Engineer: The target is a cold shock-like protein from 16SrX, possibly a single domain of it: MSEKETKHCTEKIKGVCRWFNKDKGFGFLQKLDSDSQDIFFHQTDIKCEGFRSLDEGEEVEFTLVQGEKGPQAIEIVRFTKQSIK

The starting binder is an antibody Fv: VH: QVQLVQSGAEVKKPGSSVKVSCKAFGGDFDLFIISWVRQAPGQGLEWMGRIIPIPDRTNYAQKFQGRVTLIADKSTNTAYMELSSLRSEDTAVYYCAGGEPFYPYMGFKIWGQGTMVTVSS VL: DIQMTQSPSSLSASVGDRVTITCRASQGIDFNLAWYQQKPEKAPKSLIYAADHLASGVPSRFSGSGSGTDFTLTISSLQPEDFATYYCQQTHSKRLTFGGGTKVEIK

Backbone model:
């Protein structure tokens, strides 16, 4: 059980931004197709060249880690369907 | 230290509504997630729902969907739980409870003292 | 909704006994489990979160373990003040649920 706390999940998880506060620099992601509670993220964990922000409804991929205060999302990358098509 | 203080006991008739208040002291109410839990006499704990005051989001237990309304009043640092169409089986102690700001996975570290609601003819 | 099954529903033990209470989830909840202690006519009190993290001020005789669906609360040496009802709670889903409780009686 302690091994899970020292290792990052190797798979990227798909999610949707539920809420982001640009002034306070944090928000919550909902795992896609999941009834789990929302997952905290900080703006510094958004991987992008410009704005480190997300809009409600924006789809992302992220790494889920187990922090001291519970699960947290890191290495957040926007998932753009336009890039795929 | 954060403290949750609830309104006093209430006696209600079937078919009416009740509104229980939960005032927060000593913390940043805007960051607090407030849940409501009830306990009928001699029974276990039953989660009813929660509210996040900013951005004013709620989640309800399926059993209570449509009968319970959760409200947050940021100007008074007070959360409210309103339960409508009361029945005798709604007789219970109602608790508000909260956890660390925006970390809902940590459970409820802080509990109000409870409010007894009695529904009788 | 995720069903939480606690066992036993009640138990009697002597001061100094090792007490074990179990909690089973109807589906995987990772480590997202909390334990509460409730004494008669009092609000519940947080004991453990994230399956095995002791809440502040909780004596070290309390411990939690488990992951996935099977979880355990252990009191290593039961004390008179541990007479209470204990509840588990999954904190995994948006619709949180409690176990049915385990009443611990001290003889």
């Amino acid at each position: 059980m302690s091994e899970k706390e020292t290792k990052h999940c190797t798979e990227k998880i798909k999610g949707v931004c539920r809420w982001f506060n640009k002034d306070k620099g944090f928000g919550f992601l909902q795992k896609l197709d999941s009834d789990s509670q929302d997952i905290f993220f900080h703006q510094t964990d958004i991987k992008c060249e410009g704005f480190r922000s997300l809009d409600e409804g924006e789809e992302v991929e992220f790494t889920l880690v187990q922090g001291e205060k519970g699960p947290q999302a890191i290495e957040i990358v926007r998932f753009t369907k336009q890039s795929i098509k | 230290q954060v403290q949750l203080v609830q309104s006093g006991a209430e006696v209600k008739k079937p078919g009416s509504s009740v509104k229980v208040s939960c005032k927060a002291f000593g913390g940043d109410f805007d960051l607090f997630i407030i849940s409501w839990v009830r306990q009928a006499p001699g029974q276990g704990l039953e989660w009813m729902g929660r509210i996040i005051p900013i951005p004013d989001r709620t989640n309800y237990a399926q059993k209570f969907q449509g009968r319970v309304t959760l409200i947050a009043d940021k100007s008074t640092n007070t959360a409210y739980m309103e339960l409508s169409s009361l029945r005798s089986e709604d007789t219970a102690v109602y608790y508000c409870a909260g956890g660390e700001p925006f970390y809902p996975y940590m459970g409820f570290k802080i509990w109000g003292q409870g409010t007894m609601v009695t529904v009788s003819s | 909704d995720i069903q939480m099954t606690q066992s036993p529903s009640s138990l009697s033990a002597s001061v100094g006994d090792r007490v074990t209470i179990t909690c089973r989830a109807s589906q995987g909840i990772d480590f997202n489990l909390a334990w509460y202690q409730q004494k008669p006519e009092k609000a519940p009190k947080s004991l453990i979160y994230a399956a095995d993290h002791l809440a502040s001020g909780v004596p070290s005789r309390f411990s939690g373990s488990g992951s996935g669906t099977d979880f355990t609360l252990t009191i290593s040496s039961l004390q008179p003040e541990d007479f209470a009802t204990y509840y588990c709670q999954q904190t995994h889903s948006k619709r949180l649920t409690f176990g049915g409780g385990t009443k611990v009686e001290i003889k």

Where does it sit?

Analyst: Across an aromatic patch on the target's strands, W19, F26 and F28, and on the loops around Q37 and K69. Target residues have no prefix, while H: and L: mark the binder's heavy and light chains, numbered sequentially. Every structure and outcome here is computed rather than measured, with binding predicted from a model's assessment of the interface.

Engineer: What does L:F31R do in CDR-L1?

Analyst: Predicted affinity is essentially unchanged, so the starting design remains the incumbent. Neither phenylalanine nor arginine keeps a stable contact with the target, which probably explains the indifference.

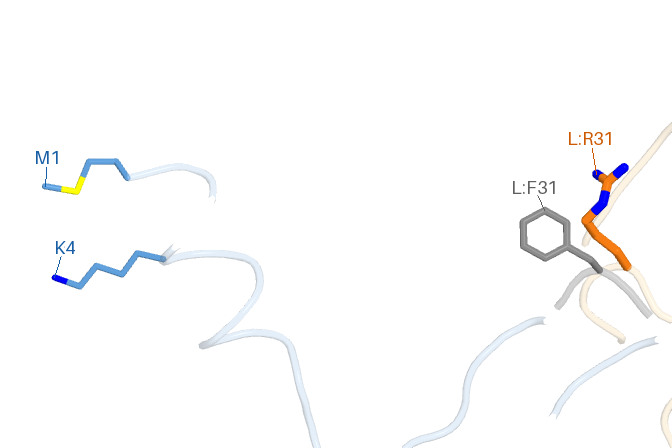
L:F31R is shown with target M1 and K4, the old side chain in gray, the new one in orange and target residues in blue. These views use one predicted model apiece and draw its polar contacts as dashes; the description keeps to bonds found in a majority of the models.

Engineer: How about H:Y103T in CDR-H3, with L:D30Y in CDR-L1 and L:Y49F in the framework?

Analyst: This variant scores below the incumbent and is dropped. Threonine still lies against K69, though it offers less surface than a ring for lysine's long hydrocarbon stem. L:49 loses a faint contact with E68, and L:30 makes no lasting contact either way. No single substitution can be blamed.

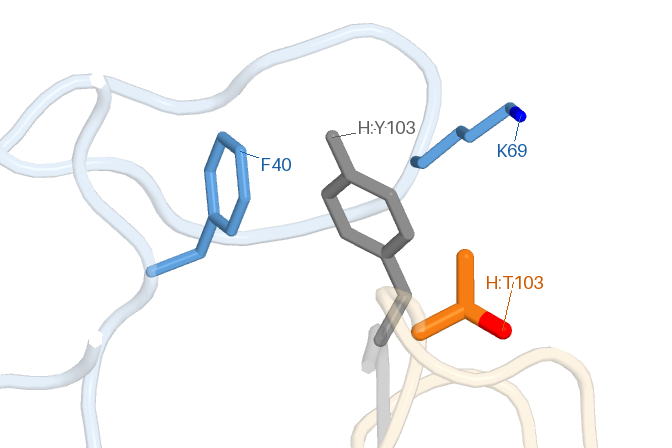
H:Y103T is shown with target F40 and K69.

Engineer: And the charge reversal H:R57E in CDR-H2?

Analyst: Predicted affinity is higher, and this becomes the incumbent. Arginine forms a salt bridge with E56 and a hydrogen bond to the backbone of R18. Glutamate trades those for a salt bridge with R18 itself, and L:K94 gains contact with Q37. Pairing opposite charges at R18 plausibly outweighs having the new acid near D38.

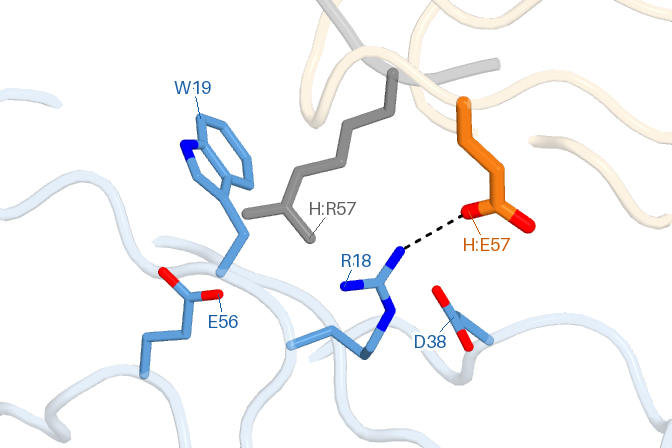
H:R57E is shown with target R18, W19, D38 and E56.

Engineer: What happens with H:Y105N and H:M106Y in CDR-H3, plus L:Y49E?

Analyst: The combination is predicted to impair binding, so it is set aside. H:Y105 rests against Q37, I39 and P71 and hydrogen-bonds to the Q37 backbone. Asparagine loses that bond and I39, while neighbouring H:P104 loses its own bond to Q37. H:Y106 adds G70 to its K69 contact, and L:E49 no longer brushes E68. Removing the ring at H:105 is a likely cost, though not an isolated one.

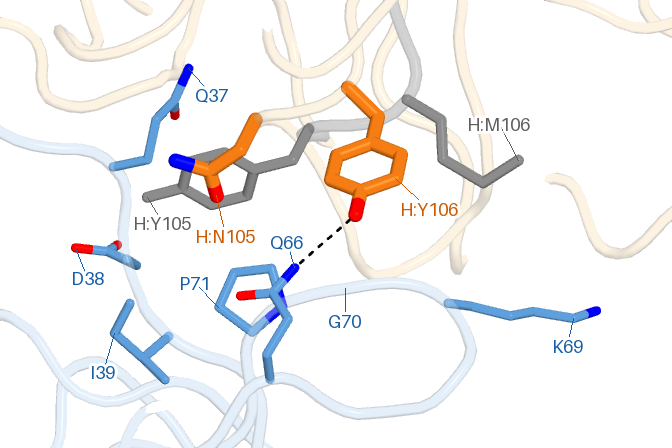
H:Y105N and H:M106Y are shown with target Q37, I39, K69, G70 and P71.

Engineer: What about H:Y105W alone?

Analyst: It is expected to be a much weaker binder, and tyrosine stays. Tryptophan keeps only P71, giving up Q37 and I39. H:P104 again loses its hydrogen bond to Q37, although L:S93 gains one. The double ring seems too bulky to sit where tyrosine does.

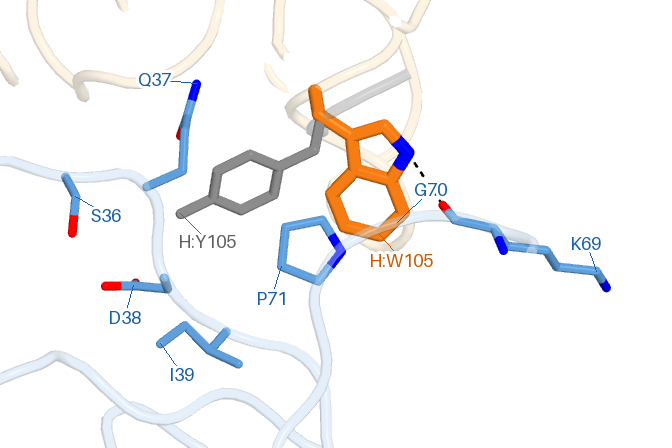
H:Y105W is shown with target Q37, I39 and P71.

Engineer: In CDR-L1, how do L:D30E and L:N32K fare together?

Analyst: They score far below the incumbent and are discarded. Beforehand, L:D30 has no stable contact and L:N32 only grazes P71. The variant cannot be placed reliably on the target, so there are no trustworthy contacts to explain the result.

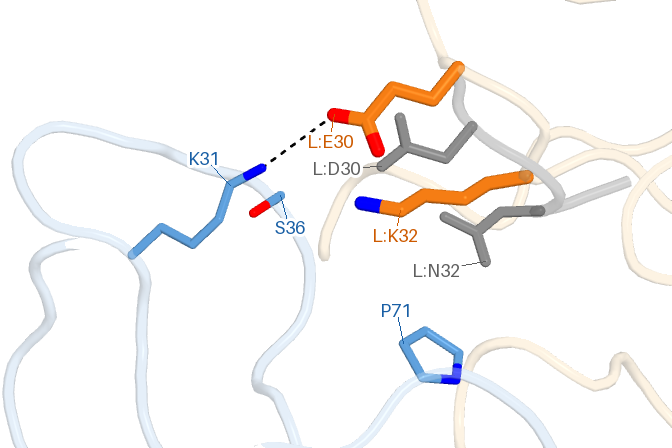
L:N32K and L:D30E are shown with target K31, S36 and P71.

Engineer: What does L:L96I do in CDR-L3?

Analyst: It is predicted to bind worse, so leucine stays. Both isomers just brush Q37, but L:S93 loses a hydrogen bond to D35. Branching closer to the backbone may nudge the loop out of position.

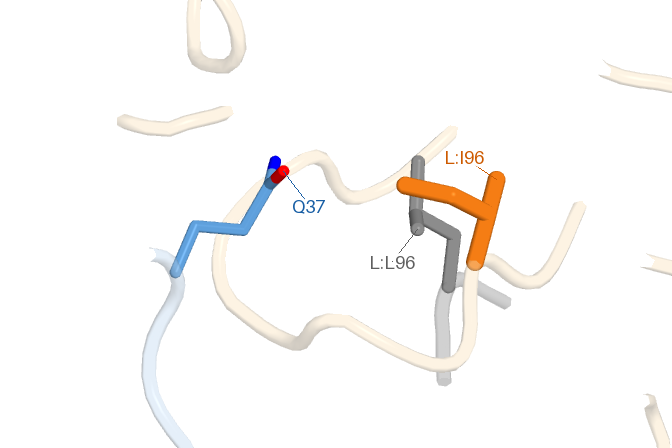
L:L96I is shown with target Q37.

Engineer: And L:L96F at the same position?

Analyst: Predicted affinity is much lower, and the incumbent stands. Phenylalanine makes fuller contact with Q37, and L:H53 gains a hydrogen bond to the E68 backbone, yet the bond from L:S93 to D35 disappears again. Both replacements suggest that leucine's shape supports this loop, and that added contact need not mean a better fit.

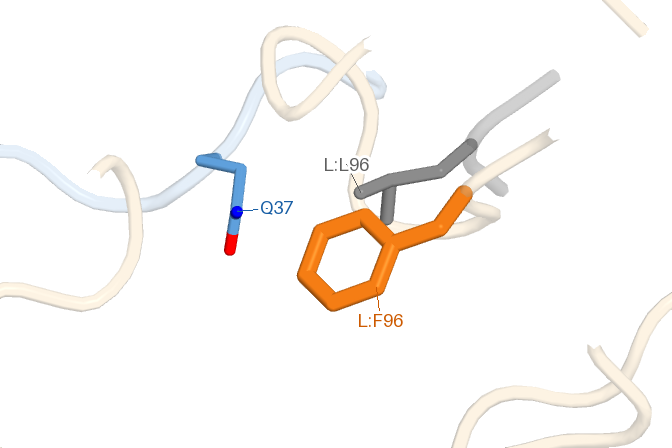
L:L96F is shown with target Q37.

Engineer: What comes of H:Y105F with L:H92Q in CDR-L3?

Analyst: The pair is predicted to improve binding and is carried forward. Without the hydroxyl, H:105 loses its hydrogen bond but still nestles against Q37, I39 and P71. At L:92, glutamine's flexible amide hydrogen-bonds to S36, which histidine only leans on, and the backbone pairing with Q37 survives. L:K94 also picks up S36. The hydroxyl looks dispensable, but the credit cannot be divided between the substitutions.

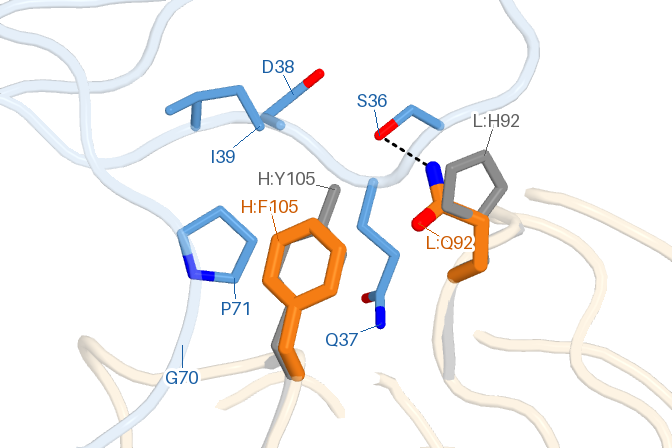
H:Y105F and L:H92Q are shown with target S36, Q37, I39 and P71.

Engineer: How does H:F102Y in CDR-H3 compare?

Analyst: It scores about level with the incumbent, which is retained. Phenylalanine contacts F26 and F40, whereas tyrosine keeps only F26, and H:L31 slips off F26. Either ring appears acceptable on this aromatic patch, and the hydroxyl finds no partner.

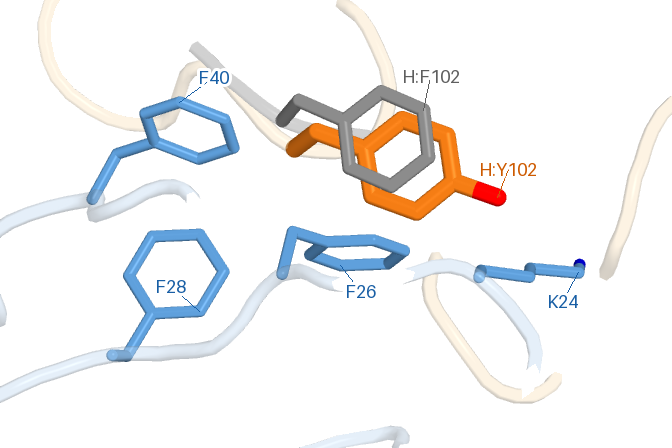
H:F102Y is shown with target F26, F28 and F40.

Engineer: And H:P55L in CDR-H2?

Analyst: Predicted affinity hardly moves, so proline stays. In the incumbent it only skims R18, while the longer leucine lies against R18 and W19. The contacts do not explain why that extra packing brings no gain.

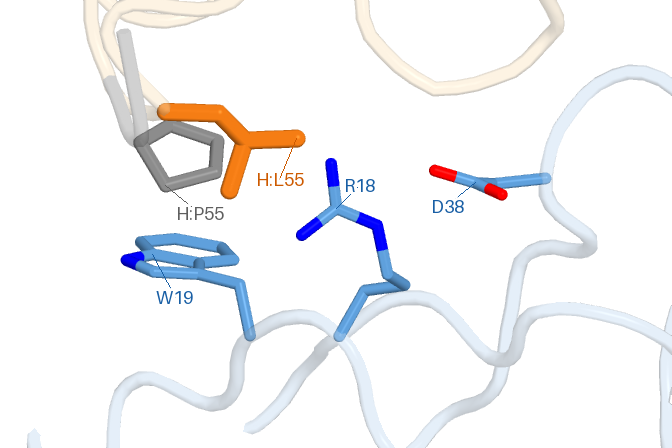
H:P55L is shown with target R18, W19 and D38.

Engineer: What about H:F105G with L:N32A?

Analyst: This is expected to be a far weaker binder and is not kept. Glycine has no side chain to reach Q37, I39 or P71, and alanine loses asparagine's light contacts with Q66 and P71. The hydrogen bonds from H:P104 to Q37 and L:Q92 to S36 also go. The missing ring is the likelier cause, although both positions change.

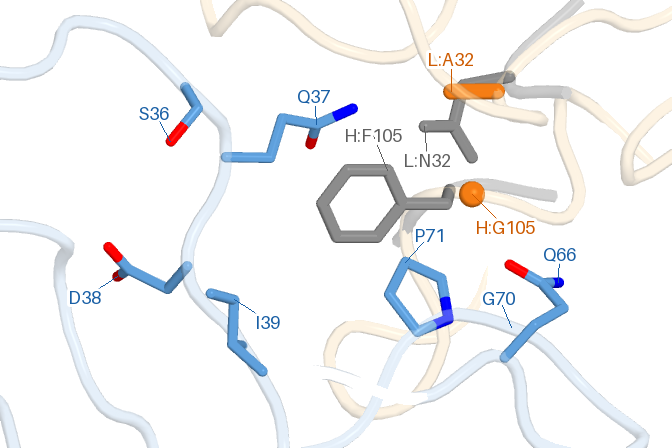
H:F105G and L:N32A are shown with target Q37, I39, Q66 and P71.

Engineer: And H:F105S by itself?

Analyst: It is predicted to bind much worse, leaving the incumbent in place. Small, polar serine only brushes Q37 and P71 and misses I39. Elsewhere, H:Y103 gains G70 and L:F31 loses Q66. Here the loss traces to H:105 alone, presumably because serine leaves the ring's space unfilled.

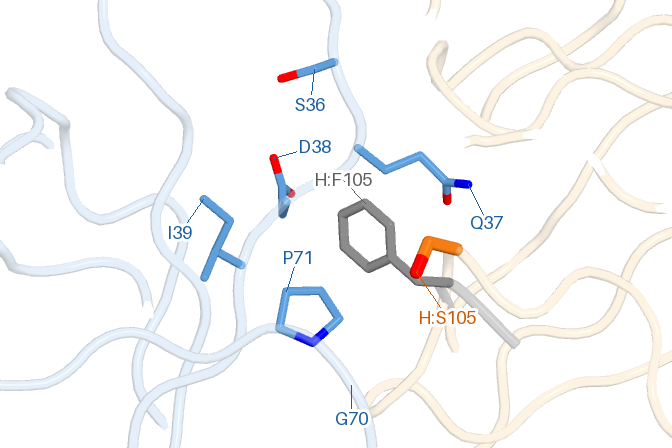
H:F105S is shown with target Q37, I39 and P71.

Engineer: How do H:R50T in CDR-H2, H:F105Y and L:S93G in CDR-L3 do together?

Analyst: Predicted affinity is far lower, and none is adopted. The short threonine loses arginine's hydrogen bond to Q37, glycine loses serine's to D35, and L:Q92 loses its bond to S36. Tyrosine keeps the ring's packing and restores its bond to the Q37 backbone. Since earlier incumbents carry that tyrosine, suspicion falls mainly on the other two substitutions.

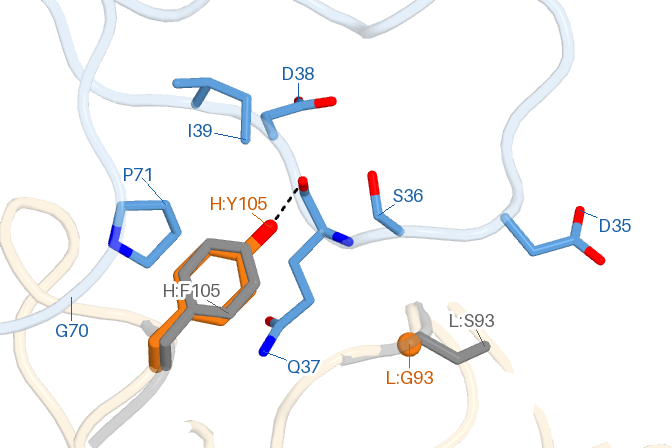
H:F105Y and L:S93G are shown with target D35, S36, Q37, I39 and P71.

Engineer: What does H:Y103N do?

Analyst: It scores below the incumbent, so tyrosine remains. Asparagine still touches K69 and even adds a hydrogen bond to its backbone. As in the variant with threonine here, a broad ring along the lysine may be worth more than a small polar group.

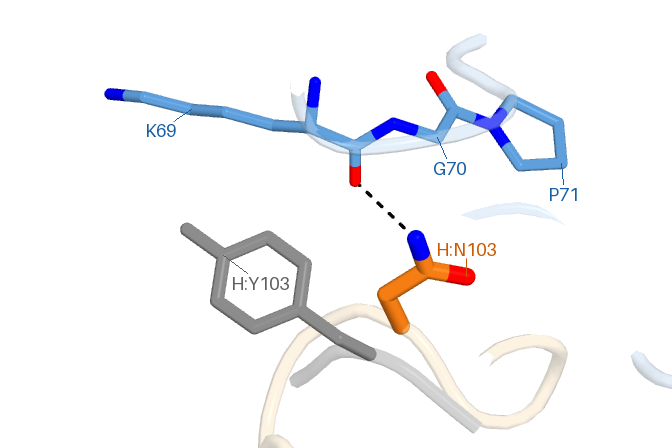
H:Y103N is shown with target K69, G70 and P71.

Engineer: And H:F105L with L:N32S?

Analyst: Together they are predicted to impair binding severely and are dropped. Leucine holds Q37 and P71 but not I39, serine loses the faint contacts with Q66 and P71, and both L:Q92 and L:K94 let go of S36. Hydrophobicity alone may not suffice at H:105, though L:N32S could contribute.

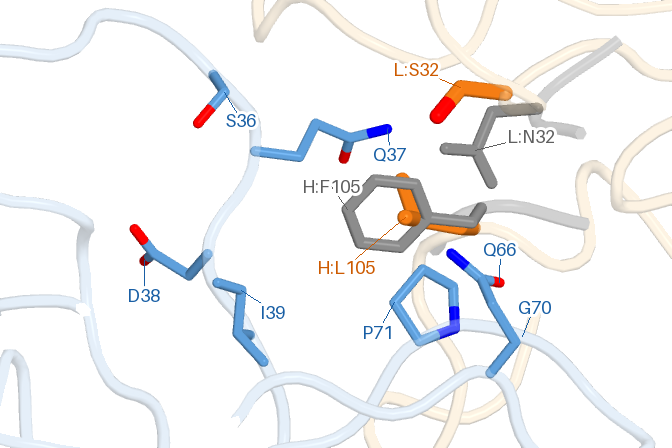
H:F105L and L:N32S are shown with target Q37, I39, Q66 and P71.

Engineer: What about H:P55M, H:P101V in CDR-H3, and L:S93D?

Analyst: This variant is expected to be a stronger binder and becomes the incumbent. Methionine reaches W19 and F28, where proline only skims R18. Valine settles against F26 and F28, where proline just grazes F28. H:I54 also gains K24, while H:P104 leaves F28 and L:K94 leaves S36. L:D93 trades serine's hydrogen bond for contact with the like-charged D35, which looks unfavorable. Fuller hydrophobic coverage of the aromatic patch is the plausible benefit, but no substitution is isolated.

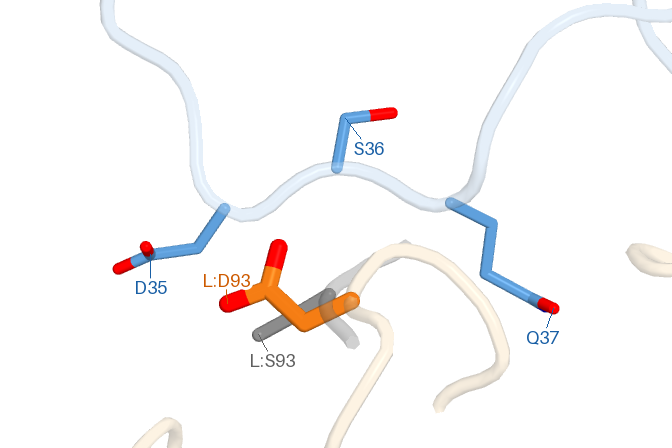
L:S93D is shown with target D35, S36 and Q37.

Engineer: Which design is best overall?

Analyst: That one, carrying H:P55M, H:R57E, H:P101V, H:Y105F, L:H92Q and L:S93D. Its predicted affinity is far higher than the starting design's, and its interface is modelled with confidence.

Its sequence is: VH: QVQLVQSGAEVKKPGSSVKVSCKAFGGDFDLFIISWVRQAPGQGLEWMGRIIPIMDETNYAQKFQGRVTLIADKSTNTAYMELSSLRSEDTAVYYCAGGEVFYPFMGFKIWGQGTMVTVSS VL: DIQMTQSPSSLSASVGDRVTITCRASQGIDFNLAWYQQKPEKAPKSLIYAADHLASGVPSRFSGSGSGTDFTLTISSLQPEDFATYYCQQTQDKRLTFGGGTKVEIK

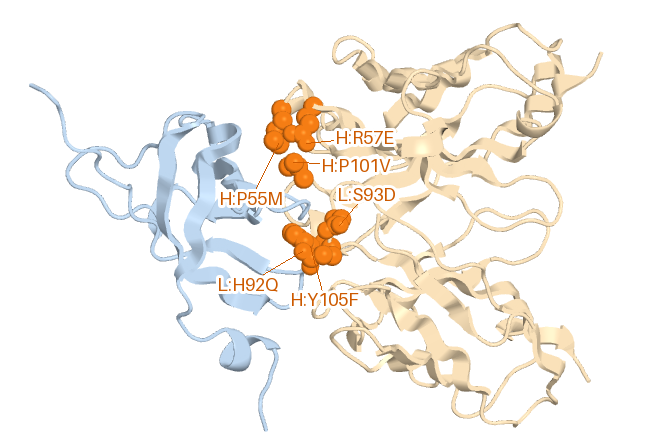
The whole final complex is shown, with the target in pale blue, the binder in pale orange and side chains that differ from the start as orange spheres.

Engineer: So what does this target want from a binder?

Analyst: The predictions favor a single aromatic ring at H:105, spanning Q37, I39 and P71. Around it, they favor hydrogen bonds to Q37 from H:R50 and the backbones of H:P104, L:T91 and L:Q92, with the L:Q92 side chain reaching S36. The target's aromatic patch appears to suit hydrophobic residues at H:31, H:54, H:55, H:101 and H:102, and K69 suits tyrosine at H:103.

Glutamate is favored over arginine at H:57, although its salt bridge to R18 does not persist in the final model, where L:K94 forms one with D38. L:D93 may be merely tolerated. The predictions argue against tryptophan or small residues at H:105, small polar residues at H:103, and isoleucine or phenylalanine in place of L:L96. Be wary of L:N32 too, since every variant changing it scores far below its incumbent, though always alongside another substitution.